Researcher: The target is a polymerase nucleotidyl transferase domain-containing protein from Bacillota.

Target sequence: MVYTLEEISRRVRPVAEKYKLKAVYVFGSYARGEANEDSDIDLLIDDTNSGLRGLAYGGLCYDLEEALEKEISFLTVDSLEGPCRRKSDVYFRENVSRERRKIYAVA

Starting minibinder sequence: SSPDERLRALLIILVDQAAAAGLVSYETAARIADEVFRRHAGRYASGEMDDLQIILVAYRLMKKAARQ

Predicted complex (target, then binder):
């Protein structure tokens, strides 16, 4: 019921391949080893050169939730690299960068 | 352009995509886009929600409507 990172990686791989993602990372409670049965899976998506735009992100999210059989939240790497809109964004970006664990990368 | 204008432009794109994909009718997608604007324009303008979060909320509402 609480996945290991290896199990998350195995379930994510076919979806990441379908959407041509460059990489996928876990952050949040799963990355920290603090997840429980009610925890969302927090994913950071590198969609560089994937061609994803608009509603395709909705399809990606849906397919990831189906594959993981759990709710997810996700961000893109590009969203972390742009200008910060709020003061708290700097702290959040530092936390994500420090704790993220790569679970998929294209060869 | 203002945050409201950017959000409207984004929602127009999403309505067109949803209808072209056959997810919901154009009329249903447009109604959902109006609902998303009404509910979230403030948080979008403040930076509390970004484009991706708007897309996900809109998609979920469109999927829910498509099941009915």

Modeller: Structures and binding outcomes alike are predictions from modelled complexes, not measurements.

Researcher: Y59, on the binder's third helix, lies against target L55, G58, G59 and Y62. What does Y59F do?

Modeller: Predicted binding is essentially unchanged, so the starting design stays. Phenylalanine touches the same target residues, which suggests that the ring does the work and the hydroxyl adds little.

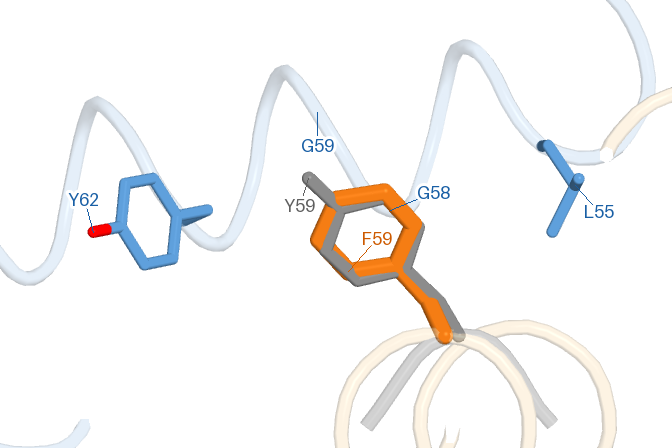
Y59F beside target L55, G58, G59 and Y62, with the old side chain gray, the new one orange and target residues blue. Dashes in these pictures mark polar contacts in a single prediction; the text goes by what most predictions agree on, which may be fewer bonds.

Researcher: What about Y59N, which puts a small amide against that same patch?

Modeller: Predicted affinity is far lower, and the mutant cannot be placed reliably on the target. Glycines leave the surface of the target helix exposed, and asparagine is probably too short and polar to cover it as an aromatic ring does.

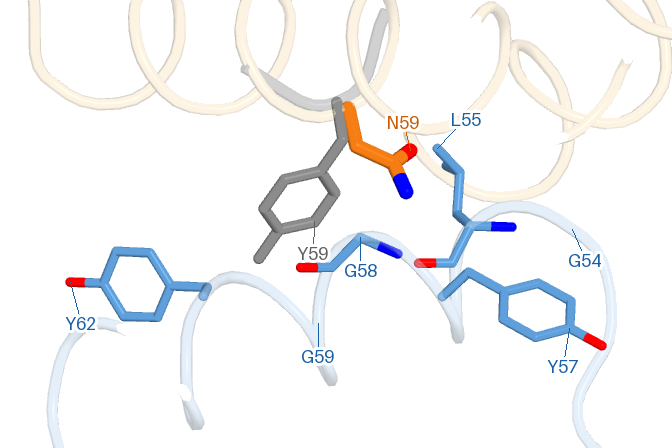
Y59N laid onto the earlier design's pose, near target L55, G58, G59 and Y62.

Researcher: Binder I55, a turn earlier on the third helix, contacts target G54 and Y57. How does I55F fare?

Modeller: It is strongly disfavored by the calculation. No dependable binding arrangement emerges, so the reason is uncertain, but a rigid ring may not fit the space that isoleucine fills.

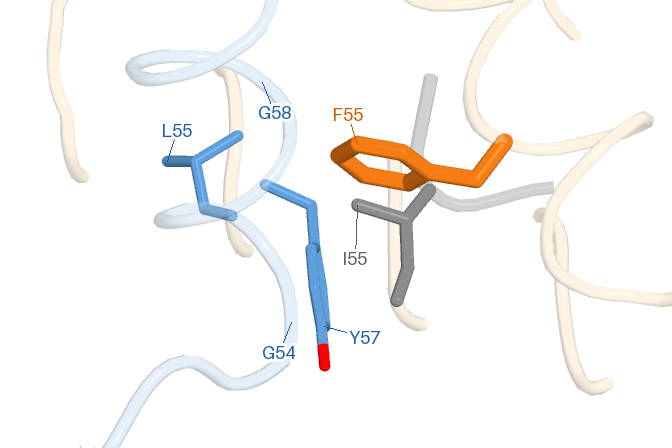
I55F with target G54, L55, Y57 and G58.

Researcher: Next door, binder L56 rests on target C61 and F74. What happens with L56R?

Modeller: The swap is predicted to improve binding, and this mutant becomes the best design so far. Arginine gives up target F74 but keeps C61, and adds a salt bridge to E65 and a hydrogen bond to the backbone of I72, in a target strand. Meanwhile, target L55 gains contact with binder I55 and loses its packing with binder M62. Arginine's long stem probably preserves some of leucine's packing while its charged tip reaches polar partners.

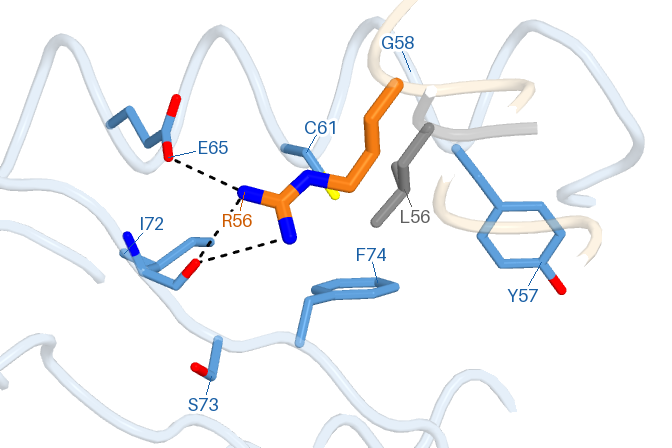
L56R among target residues including C61, E65, I72 and F74.

Researcher: On the binder's first helix, Q17 leans on target L55 and hydrogen-bonds to its backbone. What does Q17L give?

Modeller: Predicted binding is greatly reduced, with no trustworthy placement of the binder. Leucine is greasy like the target's L55, but its side chain cannot make the hydrogen bond, and that loss is the likely cost.

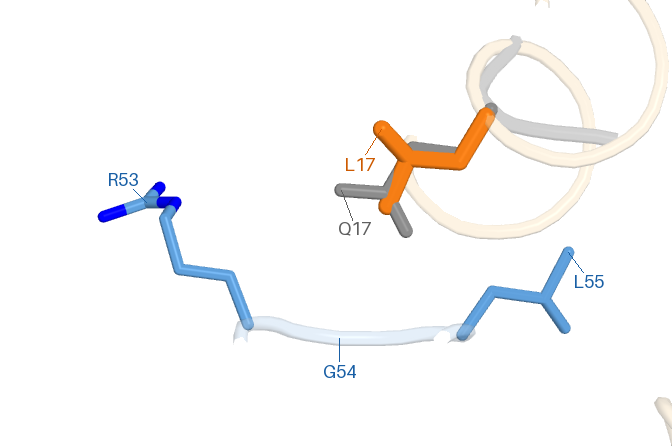
Q17L superimposed on the earlier design's pose, beside target R53, G54 and L55.

Researcher: Binder L52, on the third helix, meets the rings of target Y57 and F74. How about L52Y?

Modeller: Predicted affinity is lower, so leucine stays. Tyrosine reaches the same residues, and the contacts alone do not explain the drop. Its larger, stiffer side chain may sit less comfortably against those rings.

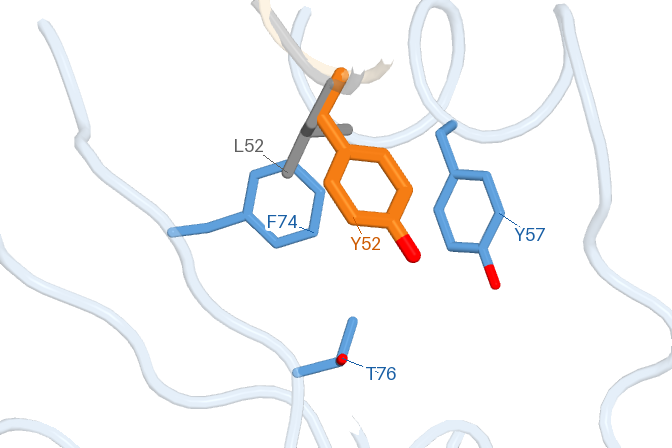
L52Y with target Y57, F74 and T76.

Researcher: I12, on the binder's first helix, has no consistent contact with the target. What is the result of I12Q?

Modeller: It is favored by the calculation and joins L56R in the best design so far. Glutamine makes no lasting target contact either, so the interface offers no explanation. An effect on the binder's own helices or surface is possible.

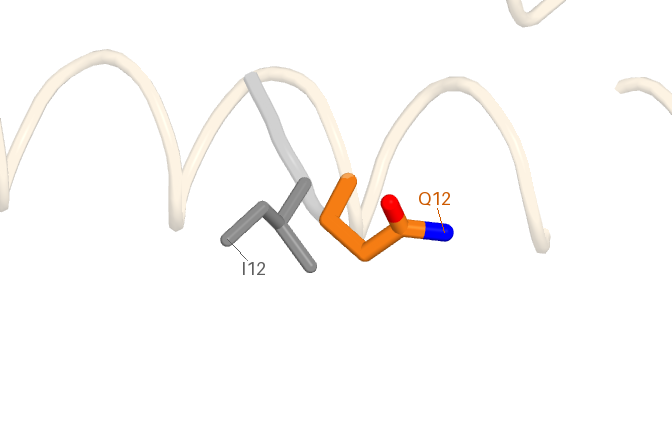
I12Q, with no target residue near enough to be drawn.

Researcher: What if binder Q17, with its hydrogen bond to the backbone of target L55, becomes aromatic in Q17Y?

Modeller: That is predicted to impair binding severely, and the mutant's position on the target is uncertain. Tyrosine can form hydrogen bonds, but its hydroxyl sits at the end of a bulky ring and probably cannot take the place of glutamine's amide.

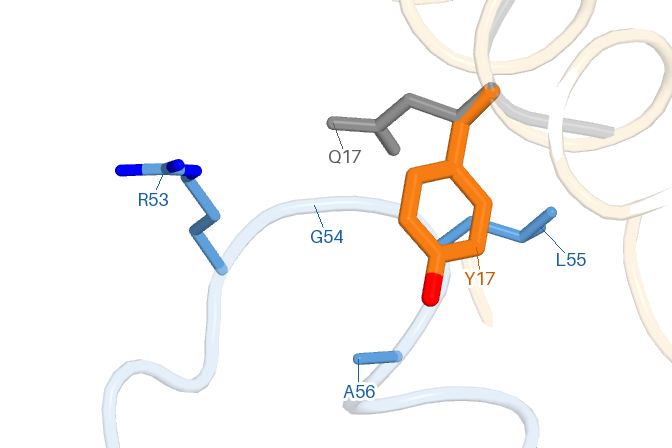
Q17Y laid onto the earlier design's pose, near target R53, G54, L55 and A56.

Researcher: Binder R60, on the third helix, forms a salt bridge with target E65. What does R60K do?

Modeller: Predicted affinity is about the same, and arginine is retained. Lysine forms the same salt bridge, so a positive charge on a long, flexible side chain seems sufficient.

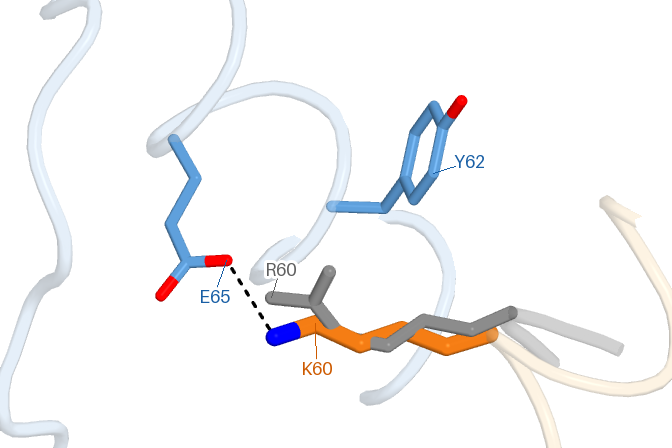
R60K with target Y62 and E65.

Researcher: Q17S puts a small polar residue where the binder's glutamine touches target L55 and bonds to its backbone. How does it compare?

Modeller: Predicted binding is sharply reduced. Serine still touches target L55, but the hydrogen bond is gone. Polarity alone appears insufficient, presumably because the side chain also needs the length to reach that backbone.

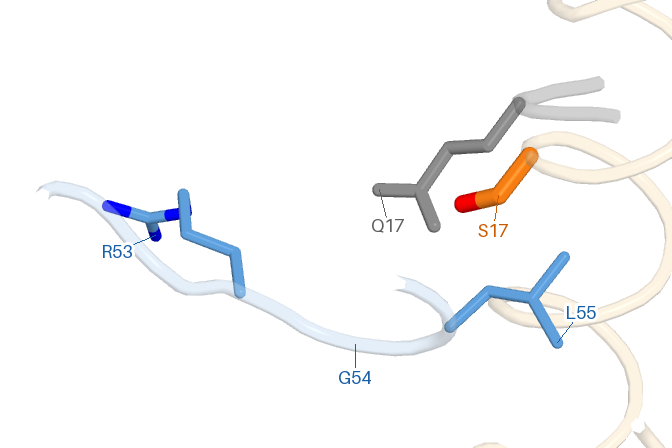
Q17S beside target R53, G54 and L55.

Researcher: Further along the third helix, binder K63 lies against target Y62. And K63W?

Modeller: The calculation heavily disfavors it and yields no reliable complex. Lysine's flexible carbon chain can settle along a tyrosine ring, whereas tryptophan may be too bulky for this spot. Losing the positive charge could also matter.

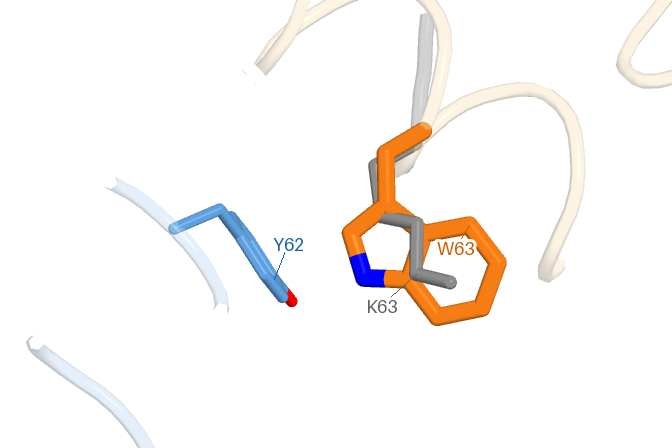
K63W superimposed on the earlier design's pose, beside target Y62.

Researcher: Binder M62, also on the third helix, now only grazes target L55. What comes of M62I?

Modeller: It is predicted to impair binding. Isoleucine makes similarly faint contact, so the cause is unclear. Its branching close to the backbone may suit this part of the helix less well than methionine's unbranched chain.

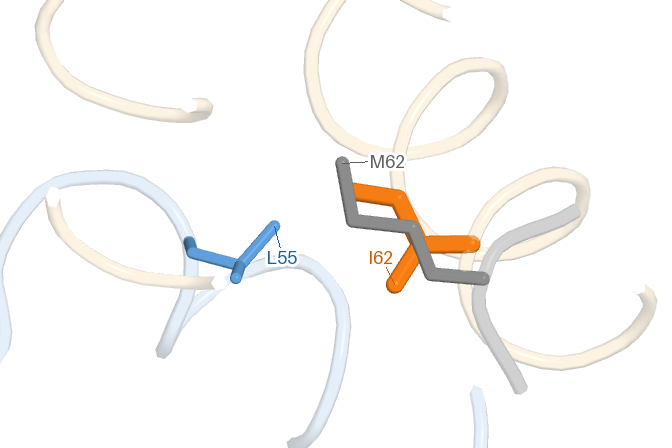
M62I with target L55.

Researcher: Binder L23, in a loop, brushes target L55, and R67, near the end of the third helix, hydrogen-bonds to target Y62 in the best design so far. What about L23M/R67D?

Modeller: Predicted binding is improved, and both swaps are carried forward alongside I12Q and L56R. M23 still only brushes target L55, while D67 loses the hydrogen bond and has no persistent target partner. These contacts do not account for the gain, and neither swap can be credited separately.

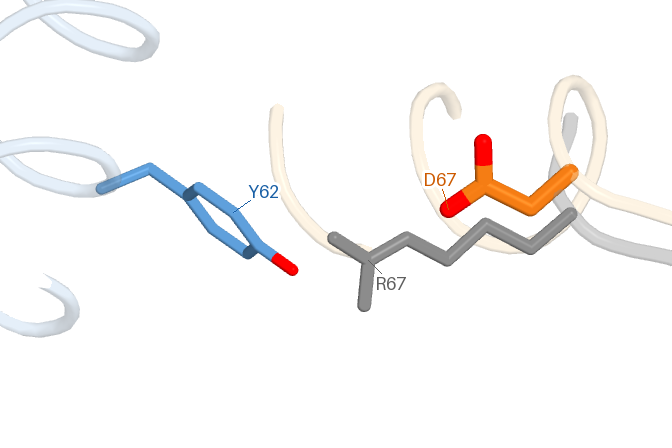
The R67D swap beside target Y62.

Researcher: A21, on the binder's first helix, makes no regular contact with the target. How does A21I fare?

Modeller: Predicted binding is roughly unchanged, so alanine stays. Isoleucine gains no stable contact, and binder I55 and M62 both lose touch with target L55. Those particular contacts may therefore contribute little.

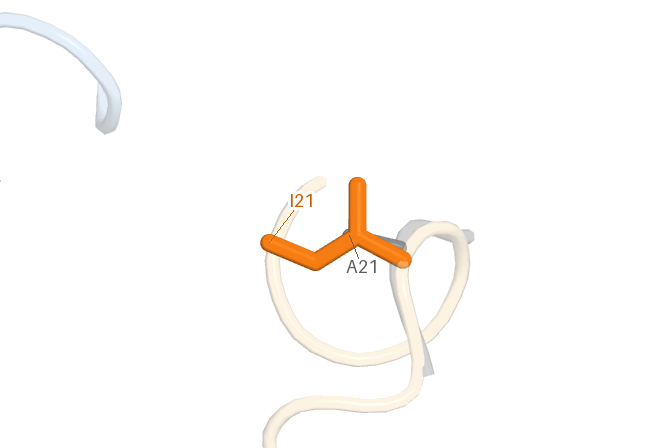
A21I, with no target residue close enough to appear.

Researcher: What does Q17P do at the binder position that touches and hydrogen-bonds to target L55?

Modeller: Predicted affinity is much lower. Proline keeps neither the hydrogen bond nor the packing. It also lacks the backbone NH that a helix normally uses, so it may distort the binder's first helix as well.

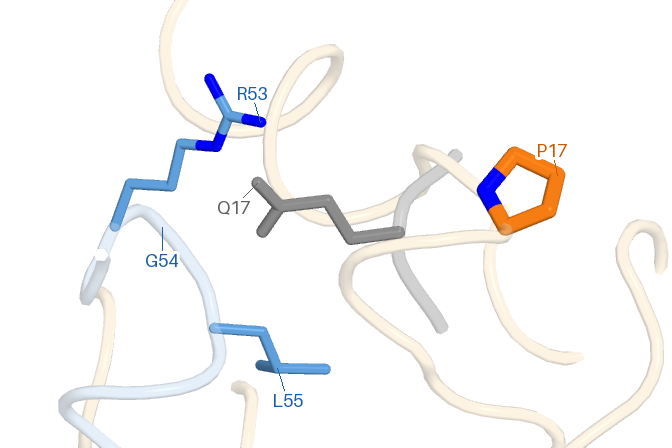
Q17P near target R53, G54 and L55.

Researcher: Binder L52 contacts target Y57 and F74, and binder I55 now contacts target G54, L55 and Y57. What happens with L52F/I55M?

Modeller: The pair is strongly disfavored by the calculation. F52 keeps leucine's partners and also reaches target T76, while M55 keeps target G54 and Y57 but loses L55. The new shapes may fit less well around target Y57, though their separate effects are unknown.

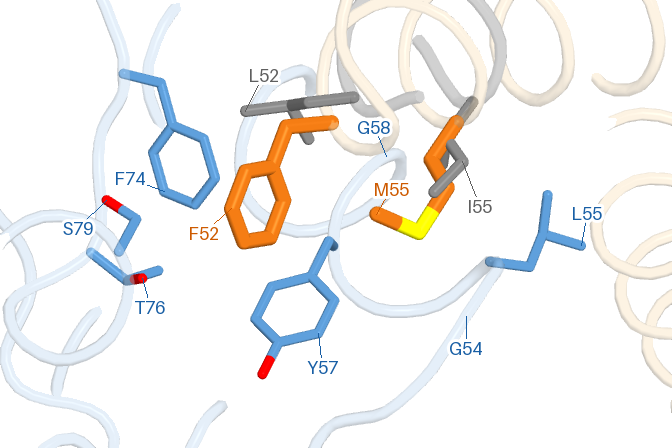
L52F/I55M among target residues including G54, L55, Y57, F74 and T76.

Researcher: And I55H, replacing the binder's isoleucine against target G54, L55 and Y57?

Modeller: Predicted binding is greatly reduced. Histidine touches target G54 and Y57 but no longer L55. Together with I55F, this suggests that a flat ring, polar or not, is a poor substitute for a compact, branched hydrocarbon here.

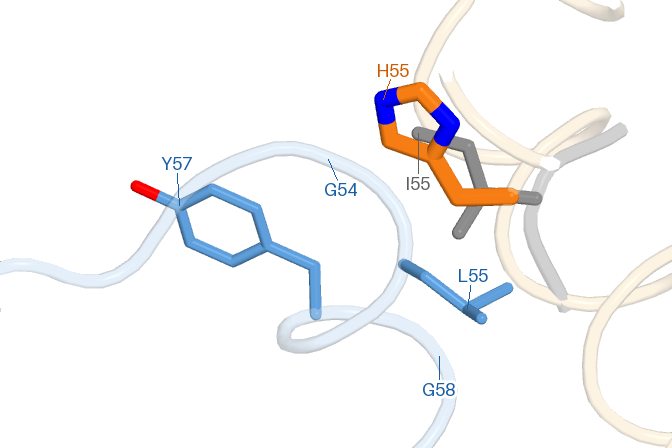
I55H with target G54, L55, Y57 and G58.

Researcher: Which design ranks highest overall?

Modeller: The one carrying I12Q/L23M/L56R/R67D. Its predicted affinity is far higher than the starting design's, and its interface is modelled with confidence.

Final sequence: SSPDERLRALLQILVDQAAAAGMVSYETAARIADEVFRRHAGRYASGEMDDLQIIRVAYRLMKKAADQ

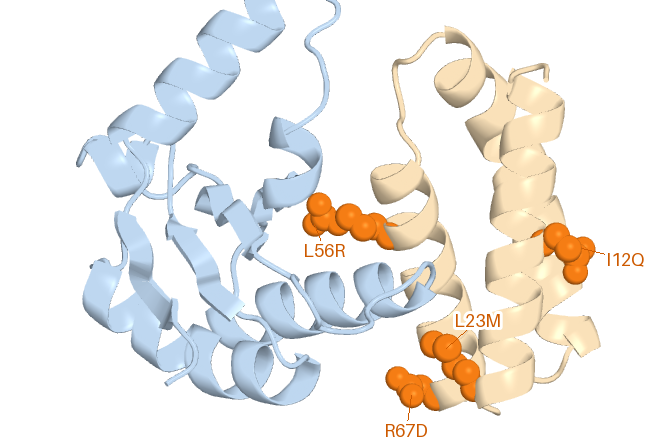
The whole final complex, with the target pale blue, the binder pale orange and the side chains that differ from the start as orange spheres.

Researcher: What does this target want from a binder?

Modeller: The predictions favor a binder whose third helix covers the target from G54 to E65 and reaches the nearby strand. That means leucine at binder position 52, isoleucine at 55, and either tyrosine or phenylalanine at 59 to lie over the target's glycines. Arginine is preferred to leucine at 56, where it reaches both target E65 and the I72 backbone. At binder position 60, arginine and lysine pair with E65 about equally well. Flexible side chains are favored further along, with binder M62 beside target L55 and binder K63 against target Y62.

On the binder's first helix, L14 covers target G54 and L55, though no mutant tests it. Glutamine is strongly favored at 17, probably because it can reach the target's L55 backbone with a hydrogen bond. The predictions also favor binder Q12 and the M23/D67 pair, for reasons the contacts do not reveal.

The binder changes to avoid, by these predictions, are leucine, tyrosine, serine or proline at 17, tyrosine at 52, rings at 55, the L52F/I55M pair, asparagine at 59, isoleucine at 62 and tryptophan at 63.